# Fitting a minibinder to the helix-and-strand surface of HSDR_N

The binder covered a largely hydrophobic helical face of its target, bordered by an exposed strand on one side and a helix end and loop on the other. That target was the N terminus of a type I restriction enzyme R protein (HSDR_N) from Flavobacteriaceae. All structures and outcomes here were predicted by computer, and none was measured.

Target sequence: MLITMIETDKLENTEIILKSISYLESRGFTNIKADATDCEIPKSYIRKSTGAKITPDIVAMKNGRKYFFEISLKSDKPKLLKSKWLFLDTLSRMNSNRFRIITTKGHFKFTADMLDDINLSNKTPIKI

Starting binder, 64 residues: SQEERDKEFYQMALTFYSLFDKEKEEQAKEAYKTGDKKKLYELVEIILESMIKYLKEFNVKLFQ

Backbone model:
Amino acid sequence: MLITMIETDKLENTEIILKSISYLESRGFTNIKADATDCEIPKSYIRKSTGAKITPDIVAMKNGRKYFFEISLKSDKPKLLKSKWLFLDTLSRMNSNRFRIITTKGHFKFTADMLDDINLSNKTPIKI
Amino acid sequence: SQEERDKEFYQMALTFYSLFDKEKEEQAKEAYKTGDKKKLYELVEIILESMIKYLKEFNVKLFQ
């Protein structure tokens, strides 16, 4: 429940999810999936041994390429977020997808620290 | 170019090992710093095997 509630709390920030979708549409992304009204919910990945569930915040297509987007907001469970981001980054590298981070004012330092901790500092977050 | 490929391999090694194998993370840093391409490519091959094993815990479809 706490792990699910932490992921739900991140997704309960409906305003930033909708703002992110609008931004992505303006940048030419199509077929956008997200946990938002009138969107198809993205596919979840389930770890067989534990039942742990990973659902990307947003999945979209651009120029025939699949993108995973994660919205980065301050969290008191950064290790769980790092594991989710590592999974999505690993999956995207193996399948030639793309993985990007979306964040907003008030969360830039948290986002930079998270990326640095998993050696992804060269990924520039999308700032909305 | 070969430099861009080597940098991508290095970044992949750092990303994956940062949470799973600190010893191999340090080995990748040393190999990249000293230009030891043989060691770097050996670490990348190991990481590809490890990435596949990791992803198979989630029953994902690969190489589509």

The binder's first helix lay against target L86, I118 and N119. Its third helix and the following tail covered target F87, T90, L91 and M94 and reached the strand at Y45 to R47. Each mutant was made from the current lead, initially this starting design, and compared with it. Below, residues belong to the binder unless marked as the target's.

## M51→E + L55→N

In the third helix, M51 and L55 both rested on target T90 and M94, and L55 also reached target F87 and L91. Making them polar brought a large predicted loss. No reliable binding arrangement emerged, probably because glutamate and asparagine are costly to bury against a hydrophobic face.

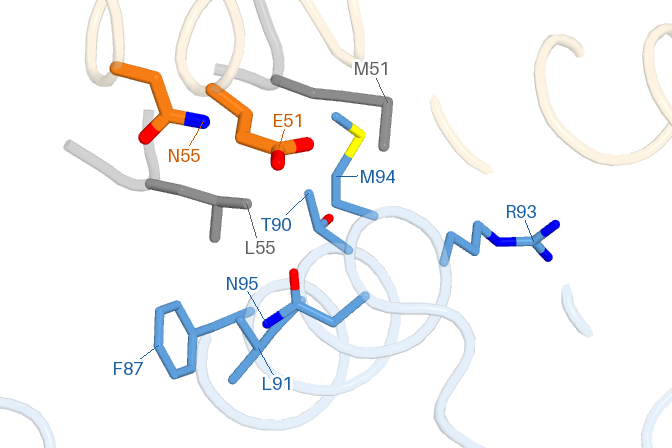
L55→N + M51→E overlaid on the earlier pose, with old side chains gray, new ones orange and target residues, including F87 and M94, blue. Only one of the repeated predictions is pictured each time, with dashes for its possible hydrogen bonds; a bond that most other predictions lack is treated as absent in the text.

## K56→R + F58→V

K56 only grazed target K48, whereas F58, at the start of the tail, nestled among target Y45, I46, R47, I54 and F87. The mutant ranked far worse and could not be placed with confidence. Valine was plausibly too small to fill the ring's space between strand and helix.

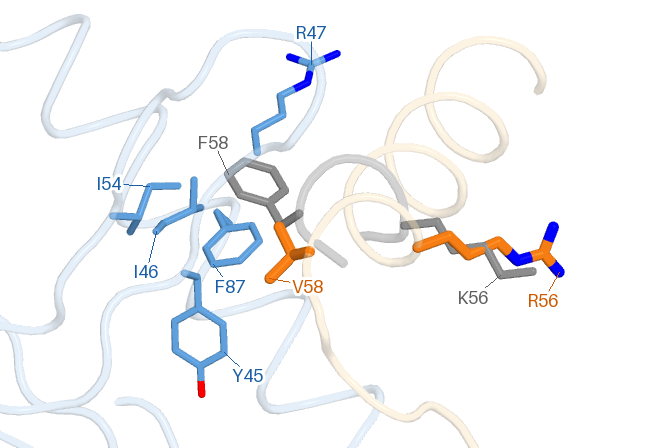
F58→V + K56→R beside target Y45, R47 and F87.

## Q11→N + F20→Q + E25→M

In the first helix, Q11 brushed target N119 and N122, and F20 leaned on target L86. E25, in the second, hydrogen-bonded to target N119. Predicted affinity rose sharply, and this became the current lead.

N11 lightly touched target R93 and N122, Q20 stayed on target L86, and M25 merely skimmed target N119. Unchanged F16 now met target T90. The first helix may have seated better, but no single replacement could be credited.

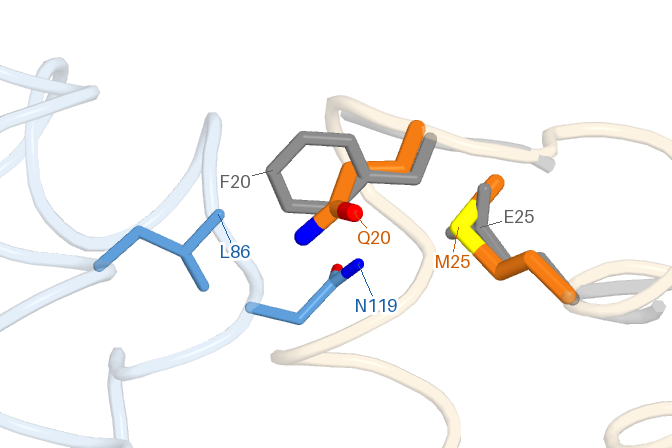
F20→Q + E25→M with target L86 and N119.

## L55→I + E57→R + F58→L

L55 covered the helical face and F58 the neighboring pocket. E57 formed a salt bridge with target R47 and a backbone hydrogen bond with target K48. A large predicted loss followed, with no dependable pose. Reshaped hydrophobic side chains and repulsion between arginines could each have contributed.

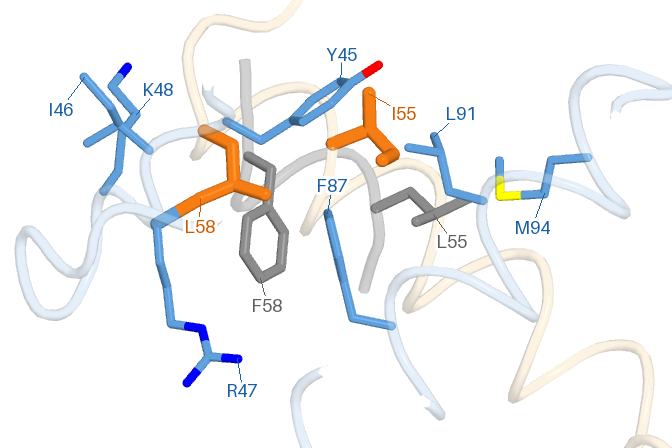
F58→L + L55→I near target R47, F87 and M94.

## F58→V + F63→W

F58 filled the pocket beside target F87, while F63, near the tail's end, hydrogen-bonded through its backbone to target N95. Predicted affinity fell steeply and the binder's position became uncertain. This second loss involving valine pointed toward the missing ring, though tryptophan's part was not separated.

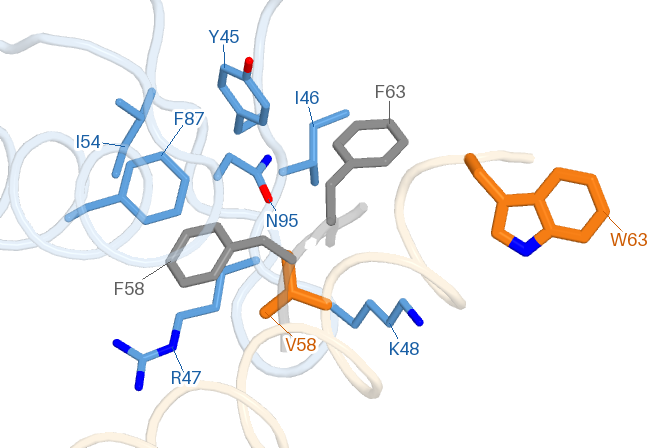
F58→V + F63→W overlaid on the earlier pose, near target I54, F87 and N95.

## L55→S + E57→A + L62→I

L55 sat on the hydrophobic face, E57 paired with target R47, and the tail's L62 lightly touched target L91, M94 and N95. This combination ranked far worse, yielding no convincing complex. Small, polar serine likely could not replace leucine's packing, and alanine could form no salt bridge.

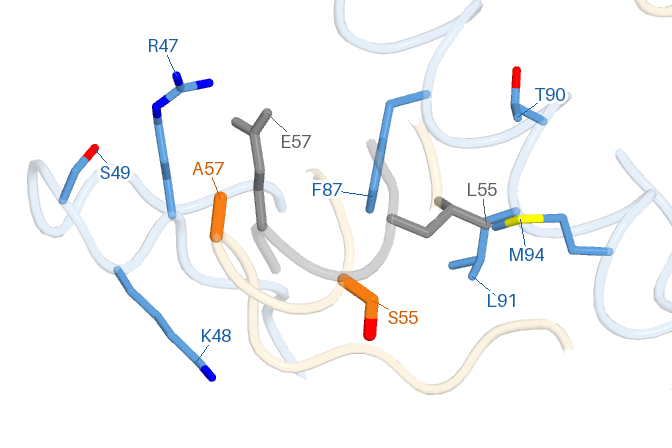
E57→A + L55→S with target R47, F87 and L91.

## E45→P + E57→Q

E45, in the third helix, had no lasting target contact, and E57 held the salt bridge to target R47. The result was a predicted gain, and both replacements were carried forward.

Q57 hydrogen-bonded to target R47 and kept the backbone bond to target K48, while P45 stayed off the interface. K56 gained a backbone bond to target K48 and N59 settled against target I46, although F58 lost target Y45. A better fit along the strand may have outweighed the lost charge pair. Proline usually strains a helix, and its role was unclear.

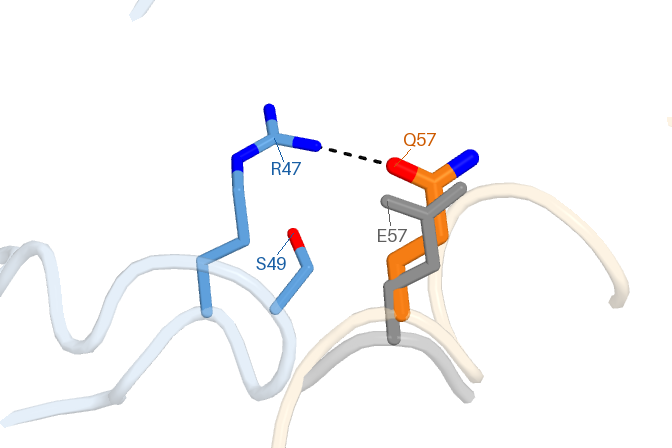
E57→Q beside target R47 and S49.

## N11→D + S18→V + K61→S

N11 grazed target R93 and N122, S18 lay against target I118, and K61's backbone bonded to target N95. Predicted affinity dropped markedly. Yet V18 and S61 preserved their contacts, and D11 added a hydrogen bond to target N122, so the contacts did not explain the loss.

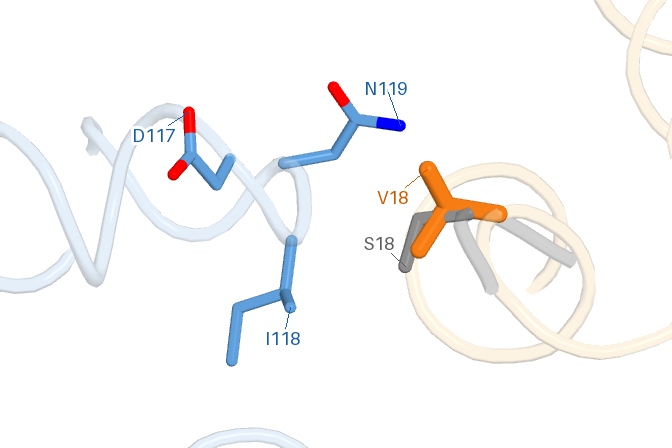
S18→V beside target D117, I118 and N119.

## Q57→E + F58→W

Q57 hydrogen-bonded to target R47, and F58 touched target I46, R47, I54 and F87. The pair ranked worse. The salt bridge returned and W58 additionally reached target Y45, but K56 lost its bond to target K48. The pocket apparently accepted a larger ring, though either replacement may have disturbed the fit along the strand.

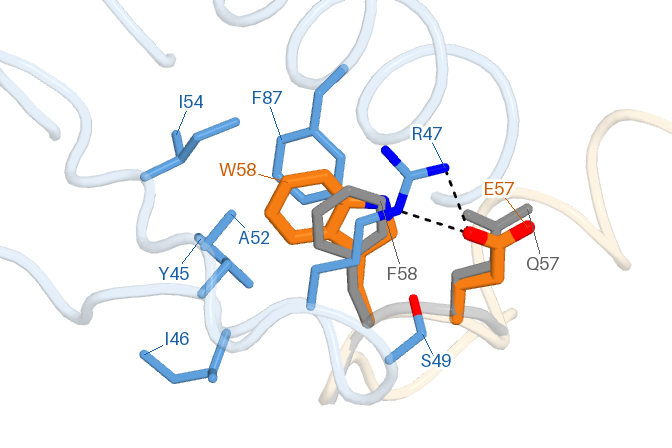
F58→W + Q57→E with target Y45, R47 and F87.

## L14→M + T15→K + F63→M

L14 and T15 hydrogen-bonded to target N119, T15 also touched target L120, and F63 bonded to target N95. There was a large predicted loss. Both methionines kept the backbone bonds, but K15 lost threonine's hydrogen bond and approached target R93. Charge repulsion may have shifted the helix, since M12 left target R93 and S18 left target I118.

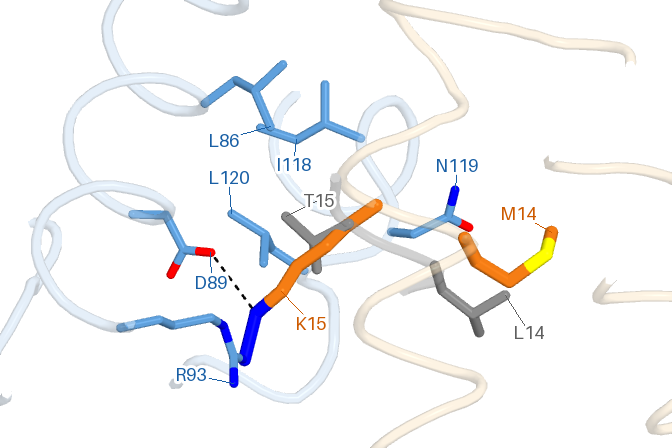
T15→K + L14→M near target R93, N119 and L120.

## M51→R + F58→S

M51 lay across target T90, R93 and M94, and F58 occupied its pocket. The mutant ranked far below the current lead and had no trustworthy pose. Arginine probably brought unwelcome charge near target R93, while serine would have left the pocket mostly empty.

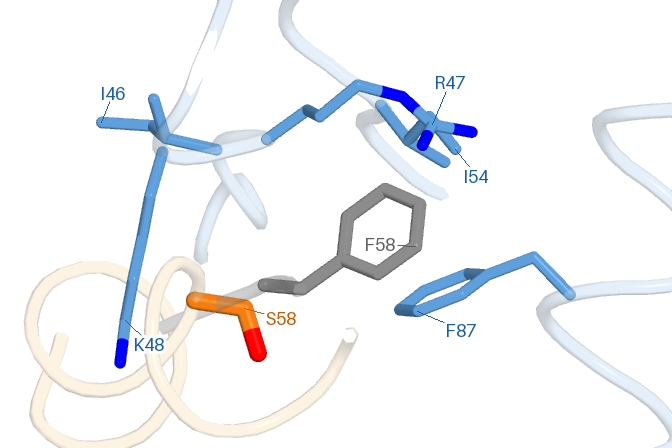
F58→S overlaid on the earlier pose, near target I46, I54 and F87.

## E8→Q + F58→L

E8, in the first helix, scarcely reached target R93, while F58 was lodged between strand and helix. Predicted affinity fell a long way, and placement was unreliable. Given E8's marginal contact, the likelier cause was that leucine, although hydrophobic, lacked the ring's broad, flat surface.

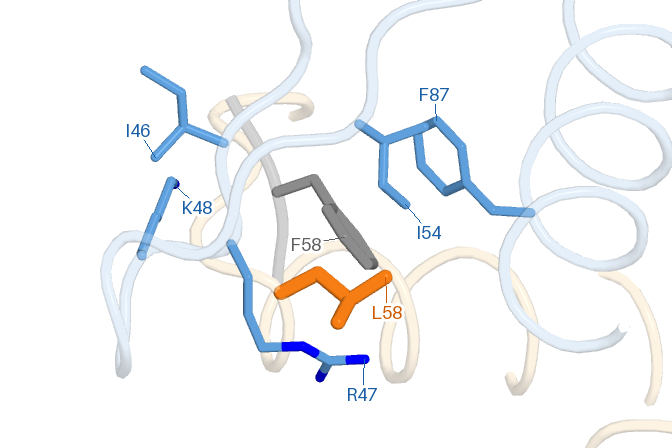
F58→L overlaid on the earlier pose, near target R47, I54 and F87.

## F16→P + F63→S

F16 rested on target T90, and F63's backbone bonded to target N95. A large predicted loss resulted. Neither new residue held a steady contact and, despite some new contacts elsewhere, L14 and T15 lost their hydrogen bonds to target N119. Proline, which lacks a backbone hydrogen-bond donor, may have distorted the first helix.

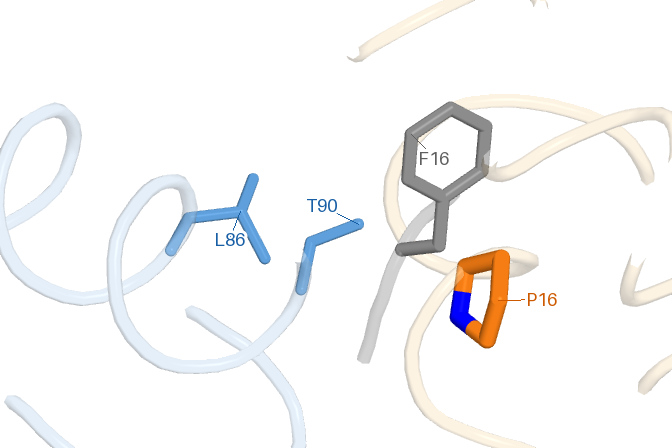
F16→P with target L86 and T90.

## L19→F + I52→V

L19 fitted against target K82, L86 and I118, and I52 against target M94. Predicted affinity fell. F19 no longer reached target K82, V52 only brushed target M94, and S18 lost target I118. Too much bulk at one site and too little at the other could both have loosened the fit.

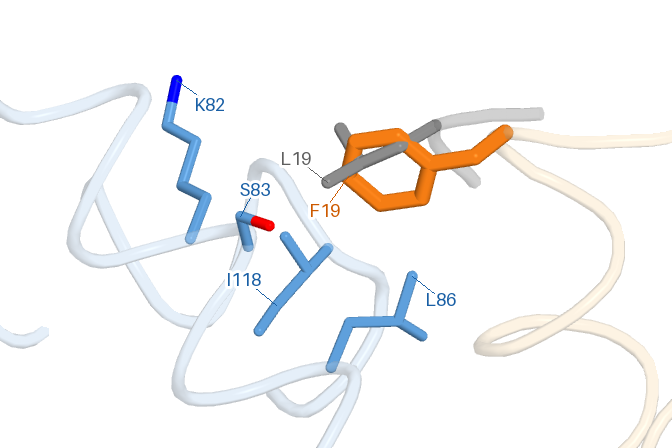
L19→F among target K82, L86 and I118.

## F9→N + I47→V

Neither F9 in the first helix nor I47 in the third touched the target consistently. This mutant ranked better and became the current lead. The new residues also stayed off the interface, so contacts offered no explanation, although an effect on the binder's own fold was possible.

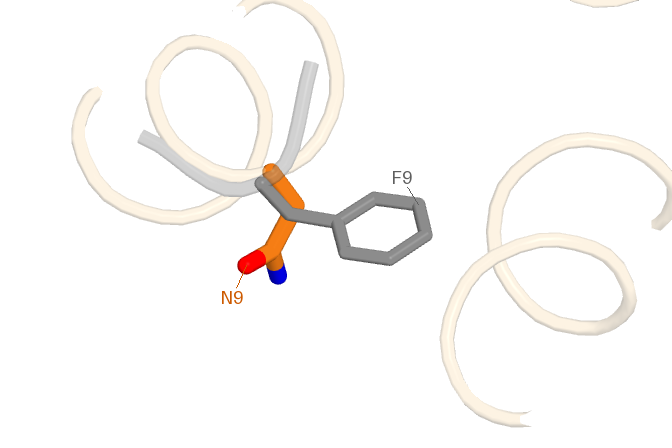
F9→N, with no target residue close enough to draw.

## M51→Y + F58→D

M51 spanned target T90, R93 and M94, and F58 adjoined target I54 and F87. The predicted loss was large, and no pose was convincing. Burying aspartate in a mostly hydrophobic pocket was probably costly, and rigid tyrosine may have fitted less well than flexible methionine.

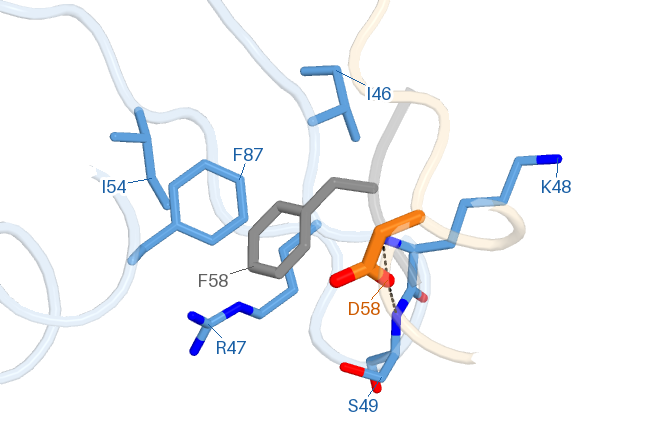
F58→D near target R47, I54 and F87.

## L19→V + F58→I

L19 touched target K82, L86 and I118, while F58 held the strand-side pocket. With both shortened, the design ranked far worse. V19 lost target K82, and I58 touched target Y45, R47 and F87 but missed target I46 and I54. F16 and S18 lost contacts too, suggesting looser packing across the site.

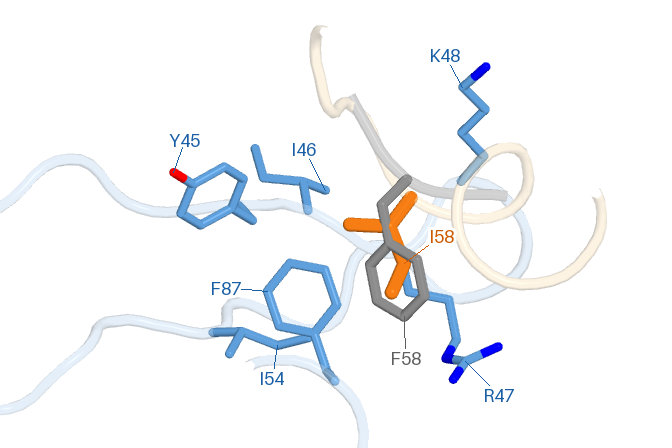
F58→I with target Y45, R47, I54 and F87.

## T15→L + F16→Y + L19→F

T15 bonded to the backbone of target N119, F16 met target T90, and L19 bridged target K82, L86 and I118. Predicted affinity declined sharply. L15 and F19 touched only target L86, Y16 had no steady partner, and S18, Q20 and M51 each lost packing. Extra bulk and the missing threonine hydroxyl probably displaced the first helix.

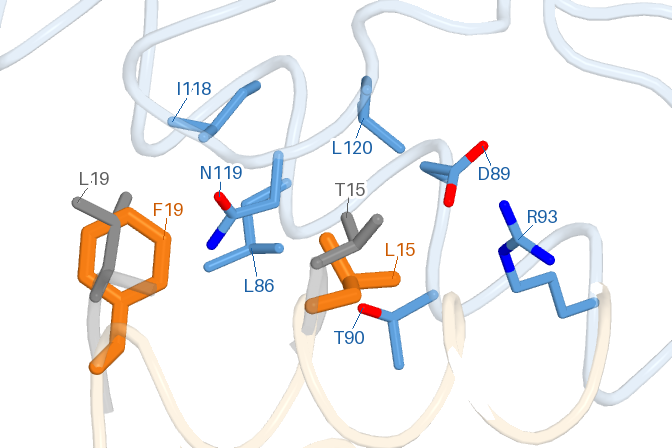
T15→L + L19→F near target L86, I118 and N119.

## The resulting design

The best design overall carried F9→N + Q11→N + F20→Q + E25→M + E45→P + I47→V + E57→Q. It ranked far better than the start, with a confidently predicted interface.

Final sequence: SQEERDKENYNMALTFYSLQDKEKMEQAKEAYKTGDKKKLYELVPIVLESMIKYLKQFNVKLFQ

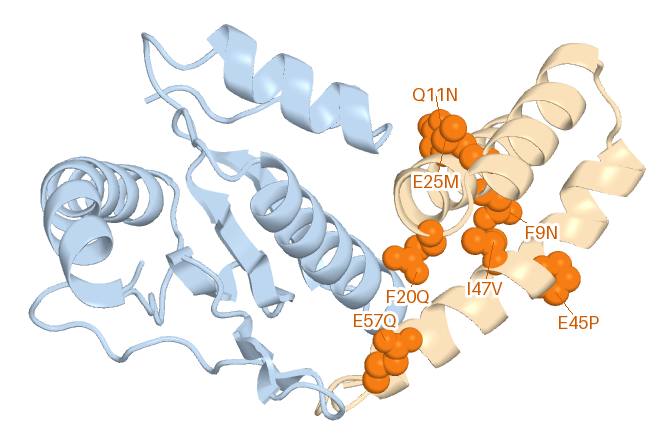
The whole final complex, with the target pale blue, the binder pale orange and side chains that differ from the start as orange spheres.

## What this target wants from a binder

Because replacements always came in groups, preferences at single positions remained inferences. The predictions favored phenylalanine at binder position 58, between the target's strand and its F87. Tryptophan there accompanied a plain loss, and every nonaromatic replacement a large one. They also favored hydrophobic M51, I52, Y54, L55 and V60 over the helical face, with Q57 and N59 hydrogen-bonding along the strand and the tail's backbone meeting target N95.

On the first helix, the predictions favored small, hydrogen-bonding T15 by target N119, F16 on target T90, and medium-sized L19 against target L86 and I118, while polar Q20 was acceptable. They argued against polar or charged residues at binder positions 51, 55 and 58, positive charge near target R93, proline at position 16, and resizing L19.